Side-chain changes in a minibinder directed at human protocadherin-15

A histidine on a β-strand, whose ring can both pack against side chains and form hydrogen bonds, marked the site studied here on a cadherin domain of human protocadherin-15. This protein forms part of the tip links of inner-ear hair cells. All structures and all effects on binding were computed, not measured.

Target sequence: PYLPRNLSVVEEEANAFVGQVKATDPDAGINGQVHYSLGNFNNLFRITSNGSIYTAVKLNREVRDYYELVVVATDGAVHPRHSTLTLAIKVLDIDDNSPVF

Starting binder, 81 residues: SNYLTIFVELEDGKVSKKELEKIAKEAKDALEKKSGAKVEAEVLMENGLYFMLTDYKGKIVYINGVKKAADVVDKVVKVLD

Predicted complex (target, then binder):
Amino acid sequence: PYLPRNLSVVEEEANAFVGQVKATDPDAGINGQVHYSLGNFNNLFRITSNGSIYTAVKLNREVRDYYELVVVATDGAVHPRHSTLTLAIKVLDIDDNSPVF
Amino acid sequence: SNYLTIFVELEDGKVSKKELEKIAKEAKDALEKKSGAKVEAEVLMENGLYFMLTDYKGKIVYINGVKKAADVVDKVVKVLD
Repeated sequence: PYLPRNLSVVEEEANAFVGQVKATDPDAGINGQVHYSLGNFNNLFRITSNGSIYTAVKLNREVRDYYELVVVATDGAVHPRHSTLTLAIKVLDIDDNSPVF
Repeated sequence: SNYLTIFVELEDGKVSKKELEKIAKEAKDALEKKSGAKVEAEVLMENGLYFMLTDYKGKIVYINGVKKAADVVDKVVKVLD
């Protein structure tokens, strides 16, 4: 099964949950740990050791409403390998369109 | 793990993917020469580079806002200082 690549997060909220990724190593040895890092926008997003992604700052949808965030997963094997995953993140309006007539 | 990871982000729209690949190879070679470590390199997206040095000090370094691709090799090698 594929992880979802299209995520959303509301603007103007730091530490907002964006989504979670999980990389597995089918040939993992005894300690098949995976280390996550961000390949871009590391000043705007953060990723935890379990693959959970949060905003690090309040995003401003008027500045930018879309990000392609690169996640890098590296195994902890003696001969480490890495893989990348690109997430499409849409920034949503926190004060949504209230209808006005 | 004792991996040095270096992420480089150039300013948008300044460099083709072909130029990024050339610069990634040049930076990889320079890093290997100075460090003595095996280096992996990869182009990320349209404006980013990834380098990993095995058996080196374990940390992650970000080099953002690089205006010219020609500056990449010197900037990544300086991380080894």

Each mutant was made from the reference, the best design up to that point, and compared with it. All changes were in the binder, and residues of the target are identified as such.

Mutant 1 combined M45H, in the binder's second strand, with E46K in the adjoining loop, and predicted affinity rose. The starting design could not be placed reliably on the target, whereas the mutant settled with H45 against target V70. K46 made no lasting contact. The histidine ring may have helped seat the strand, but the effects of the two changes could not be separated. This mutant became the reference.

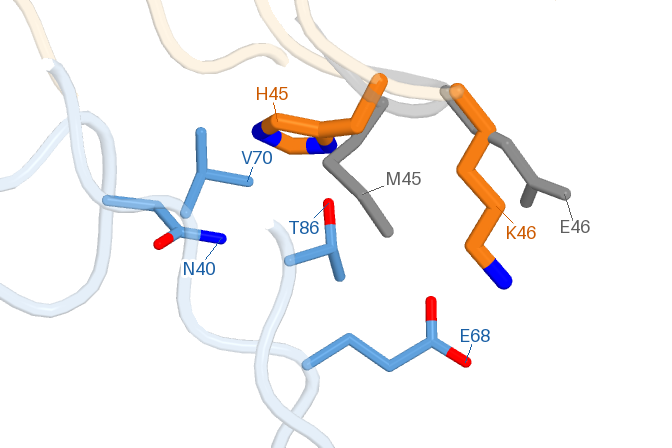
M45H and E46K are shown with target N40, E68, V70 and T86, with old side chains in gray, new ones in orange and target residues in blue. Each close-up shows one of several predicted models, with close polar atoms joined by dashes; some don't hold up in repeat predictions, and the text doesn't count them.

Mutant 2, Y62S in the fourth strand, scored below the reference. Y62 had hydrogen-bonded to the backbone of target L38 and rested against target N42, and with serine the binding mode became uncertain. Serine retains a hydroxyl but was probably too short to reach the same partners.

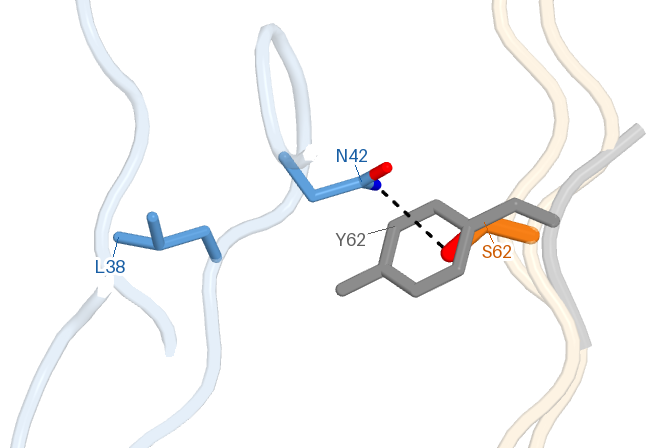
Y62S is shown with target L38 and N42.

Mutant 3 carried E9Y, Y50F and Y62T and was a poorer predicted binder, with no well-defined placement. In the reference, E9 in the first strand had grazed target G39 and N40, and Y50 in the third had packed against target V72 and H82. Threonine at position 62, like serine, may have fallen short of the target L38 backbone, although the other changes could also have contributed.

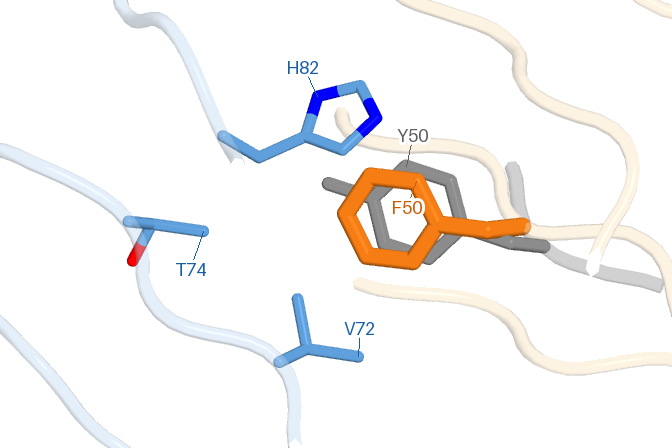
Y50F is shown with target V72, T74 and H82.

In mutant 4, F7S and H45W together were predicted to destabilize the complex. F7, in the first strand, had covered target L38, G39 and V72, while H45 had lain against target V70. No dependable arrangement emerged for the mutant. A small polar serine would cover that largely nonpolar patch poorly, and tryptophan might crowd its neighbours, but neither change was tested alone.

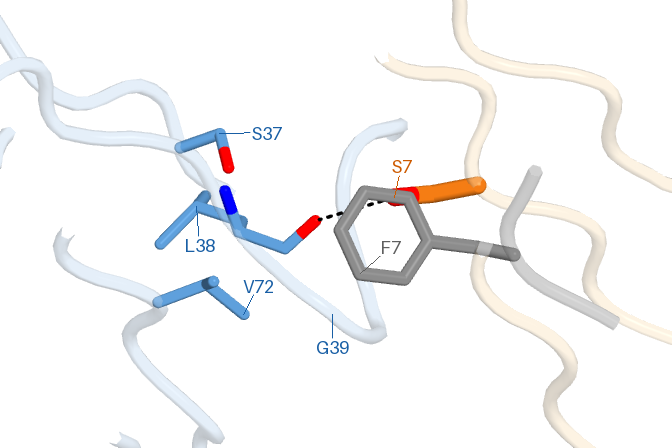
F7S is shown with target S37, L38, G39 and V72.

With Y3K, E9S, E42D and L44F in mutant 5, predicted affinity fell sharply. Y3, in the first strand, had packed against target T74 and P80, and E9 had been only marginally engaged. In the second strand, E42 had hydrogen-bonded to target H82, and L44 had nestled among target V70, V72 and T84. The mutant could not be positioned with confidence. Plausibly, aspartate was too short for the histidine or phenylalanine too bulky for the space that leucine had filled.

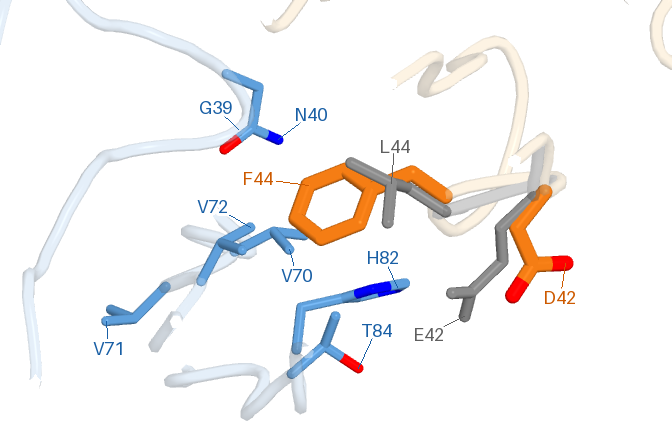
L44F and E42D are overlaid on the reference pose, with target G39, N40, V70, V71, V72, H82 and T84.

Mutant 6, bearing Y3E, E26K and H45P, scored far below the reference. It replaced the tyrosine beside target T74 and P80 and the histidine beside target V70, whereas E26, in the first helix, had no persistent target partner. The model gave no trustworthy complex, so the contacts did not reveal which change was responsible.

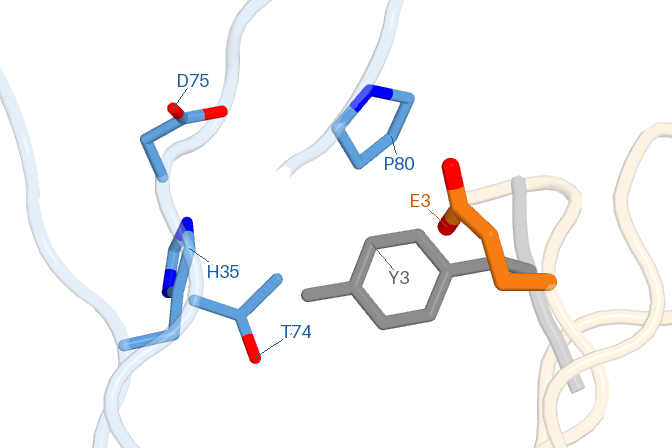
Y3E is shown with target H35, T74, D75 and P80.

Mutant 7 introduced G48I in the third strand and was predicted to stabilize the complex. Glycine had made no steady contact, but isoleucine packed against target N40. Nearby, H45 gained packing and a hydrogen bond with target E68, and K46 formed a salt bridge to the same glutamate. The branched side chain, well suited to a strand, probably filled a gap and steadied the neighbouring loop. G48I was carried forward.

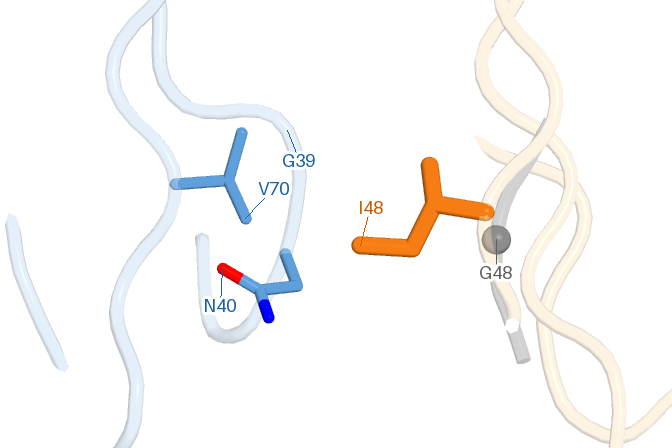
G48I is shown with target G39, N40 and V70.

Mutant 8, Y62H, left predicted affinity about unchanged. Histidine preserved both the hydrogen bond to the target L38 backbone and the packing against target N42, suggesting that either polar ring could serve here. Elsewhere, I48 reached target G39 and binder N64 hydrogen-bonded to target N42, while L44 lost contact with target V70 and Y50 with target V72. The reference kept its tyrosine.

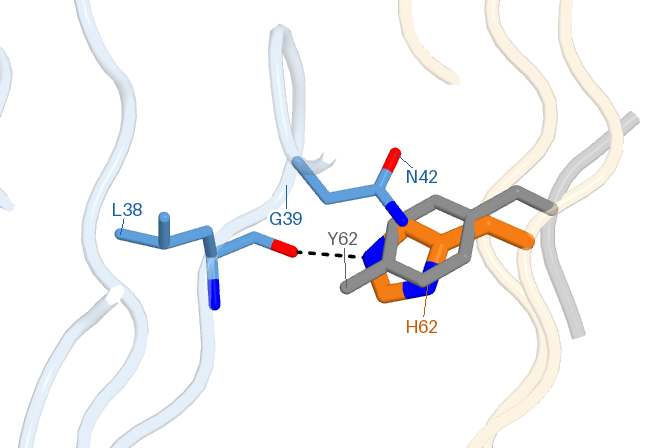
Y62H is shown with target L38, G39 and N42.

Mutant 9 combined Y3I, Y50R, I60E and Y62H and was expected to be a much weaker binder. Its position on the target was unresolved. Because Y62H alone had been neutral, the loss more likely involved the other changes. Arginine put a flexible, charged chain where a ring had met target V72 and H82. Glutamate added a charge where I60, in the fourth strand, had brushed target S37, and isoleucine replaced the ring near target T74 and P80.

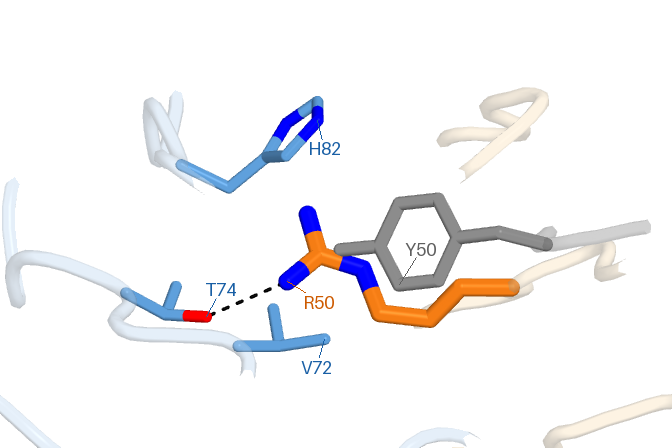
Y50R is shown with target V72, T74 and H82.

In mutant 10, H45G, predicted affinity fell. H45 had hydrogen-bonded to target E68 and packed against target E68, V70 and T86, whereas glycine maintained no contact. The cost may have come from leaving this surface bare, from the extra flexibility that glycine gives a strand, or from both.

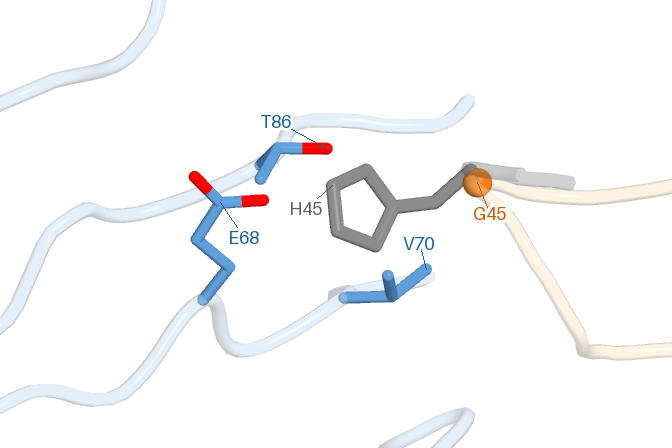
H45G is shown with target E68, V70 and T86.

Mutant 11, with I48Y, M52N and Y62L, was a far poorer predicted binder and lacked a reliable binding mode. I48 had contacted target N40, and M52, further along the third strand, had lain against target P80. The leucine side chain could not reproduce the hydrogen bond from position 62 to the target L38 backbone. Added bulk at position 48 and a shorter, polar residue opposite the target proline may have compounded that loss.

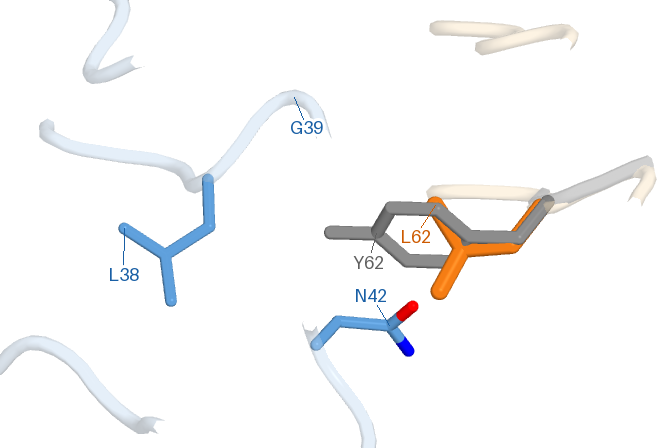
Y62L is overlaid on the reference pose, with target L38, G39 and N42.

Mutant 12 brought together H45P, I60T and Y62H and scored above the reference. P45 gave up the hydrogen bond to target E68 and only skimmed target V70, T84 and T86. T60 had no regular partner, and H62 kept the tyrosine's contacts. Meanwhile K46 gained packing against target E68 and V70, and I48 against target G39, although L44 lost target V70. Proline may have restrained the backbone so that the loop fitted more closely, but its contribution was not isolated. Its presence in mutant 6 as well showed that a poorly scoring combination need not rule out each of its parts. All three changes entered the reference.

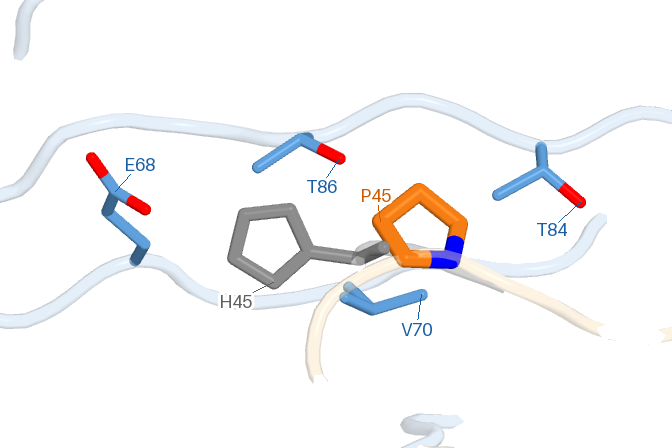
H45P is shown with target E68, V70, T84 and T86.

In mutant 13, E9F and E42Q were predicted to destabilize the complex severely, and no clear docking arrangement remained. E9 had lightly touched target N40, while E42 had both packed against and hydrogen-bonded to target H82. Glutamine is similar in size to glutamate but uncharged, and may have been a poorer partner for the histidine. Alternatively, a large nonpolar ring at position 9 may have fitted badly beside the polar target loop.

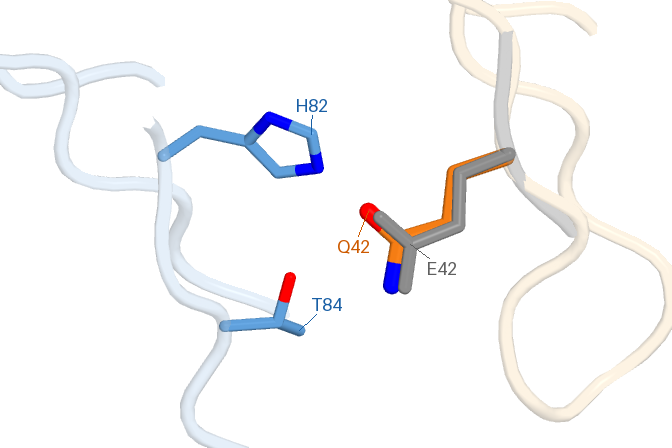
E42Q is overlaid on the reference pose, with target H82 and T84.

Mutant 14 carried Y3S, F7I and H62S, and predicted affinity fell steeply. S3 lost the packing that Y3 had made with target H35 and T74. Where F7 had spanned target S37, L38, G39 and V72, isoleucine retained only target G39. S62 made glancing contact with target L38 and N42 and lacked the backbone hydrogen bond. E9 gained packing against target N40, apparently too little to offset the smaller side chains.

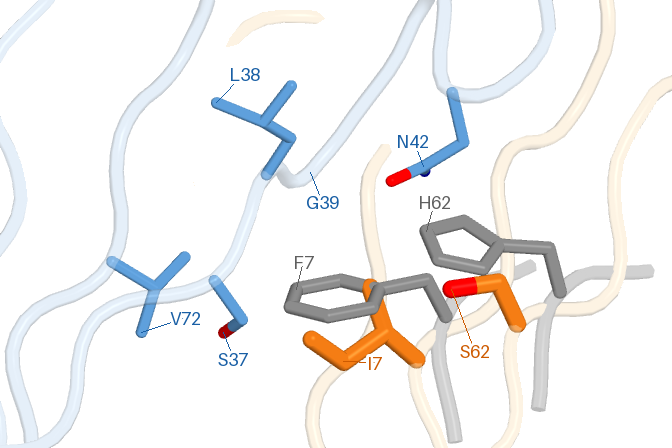
F7I and H62S are shown with target S37, L38, G39, N42 and V72.

Mutant 15, E9D, scored about level with the reference and was not retained. Aspartate, like glutamate, only grazed target N40, so the length of this acidic side chain appeared to matter little.

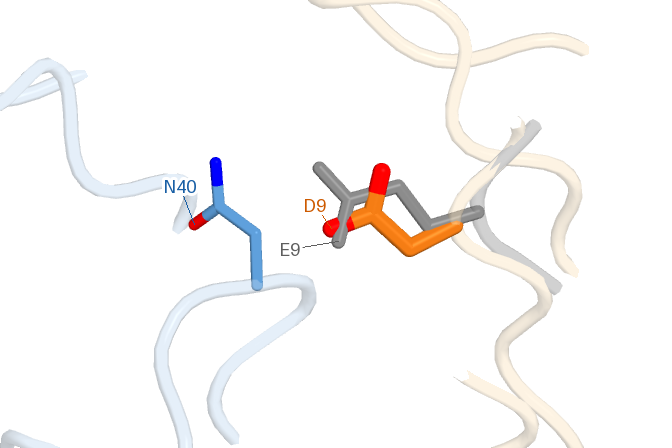
E9D is shown with target N40.

Mutant 16, comprising Y3Q, L10D, A24V and Y50F, was expected to be a stronger binder. Q3 exchanged the tyrosine's packing against target H35 and T74 for hydrogen bonds to target T74 and the backbone of target D75. F50 still lay against target V72 and H82, suggesting that the tyrosine hydroxyl was dispensable. E9 gained packing with target N40, and M52 with target T74. Neither loop position 10 nor helix position 24 engaged the target steadily, before or after. The glutamine's hydrogen bonds offered a plausible explanation, but the gain could be assigned only to the four changes together, and all were kept.

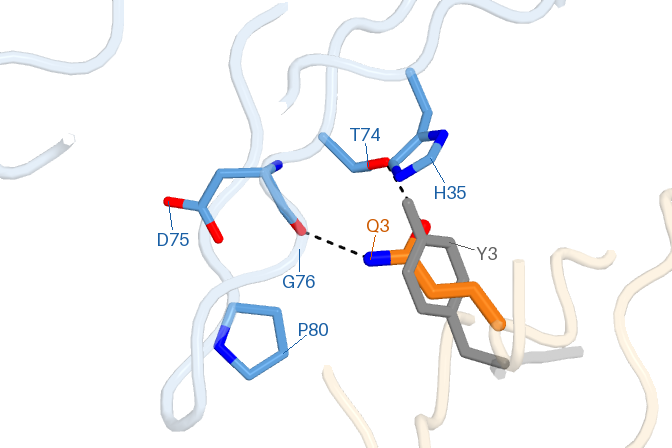
Y3Q is shown with target H35, T74, D75, G76 and P80.

Mutant 16 was the best design overall and a far better predicted binder than the starting design, with a confidently modelled interface.

Final sequence: SNQLTIFVEDEDGKVSKKELEKIVKEAKDALEKKSGAKVEAEVLPKNILFFMLTDYKGKTVHINGVKKAADVVDKVVKVLD

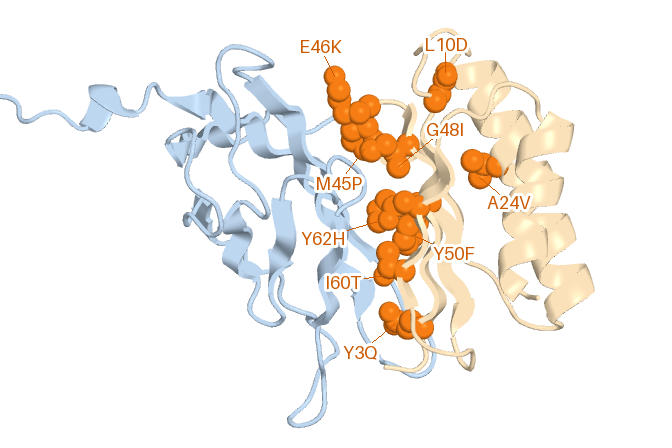
The whole final complex is shown with the target in pale blue, the binder in pale orange and side chains that differ from the start as orange spheres.

Taken together, the predictions favored a binder sheet with a nonpolar centre: phenylalanine at position 7 over target L38, G39 and V72, an aromatic ring at 50 against target V72 and H82, isoleucine at 48 by target G39, N40 and V70, and methionine at 52 against target T74 and P80. Around that centre they favored polar groups with enough reach: histidine or tyrosine at 62 for the target L38 backbone, glutamine at 3 for target T74 and D75, lysine at 46 for target E68, and glutamates at 42 and the untested position 40 for target H82. Position 45 accommodated histidine or, with suitable accompanying changes, proline, and position 9 accepted either acidic residue.

Single changes argued against glycine at binder positions 45 and 48 and serine at 62. Less directly, from combined changes, the predictions disfavored losing the ring at 7, an aromatic residue at 9, a charge at 3 or 50, and shortening or neutralizing the glutamate at 42.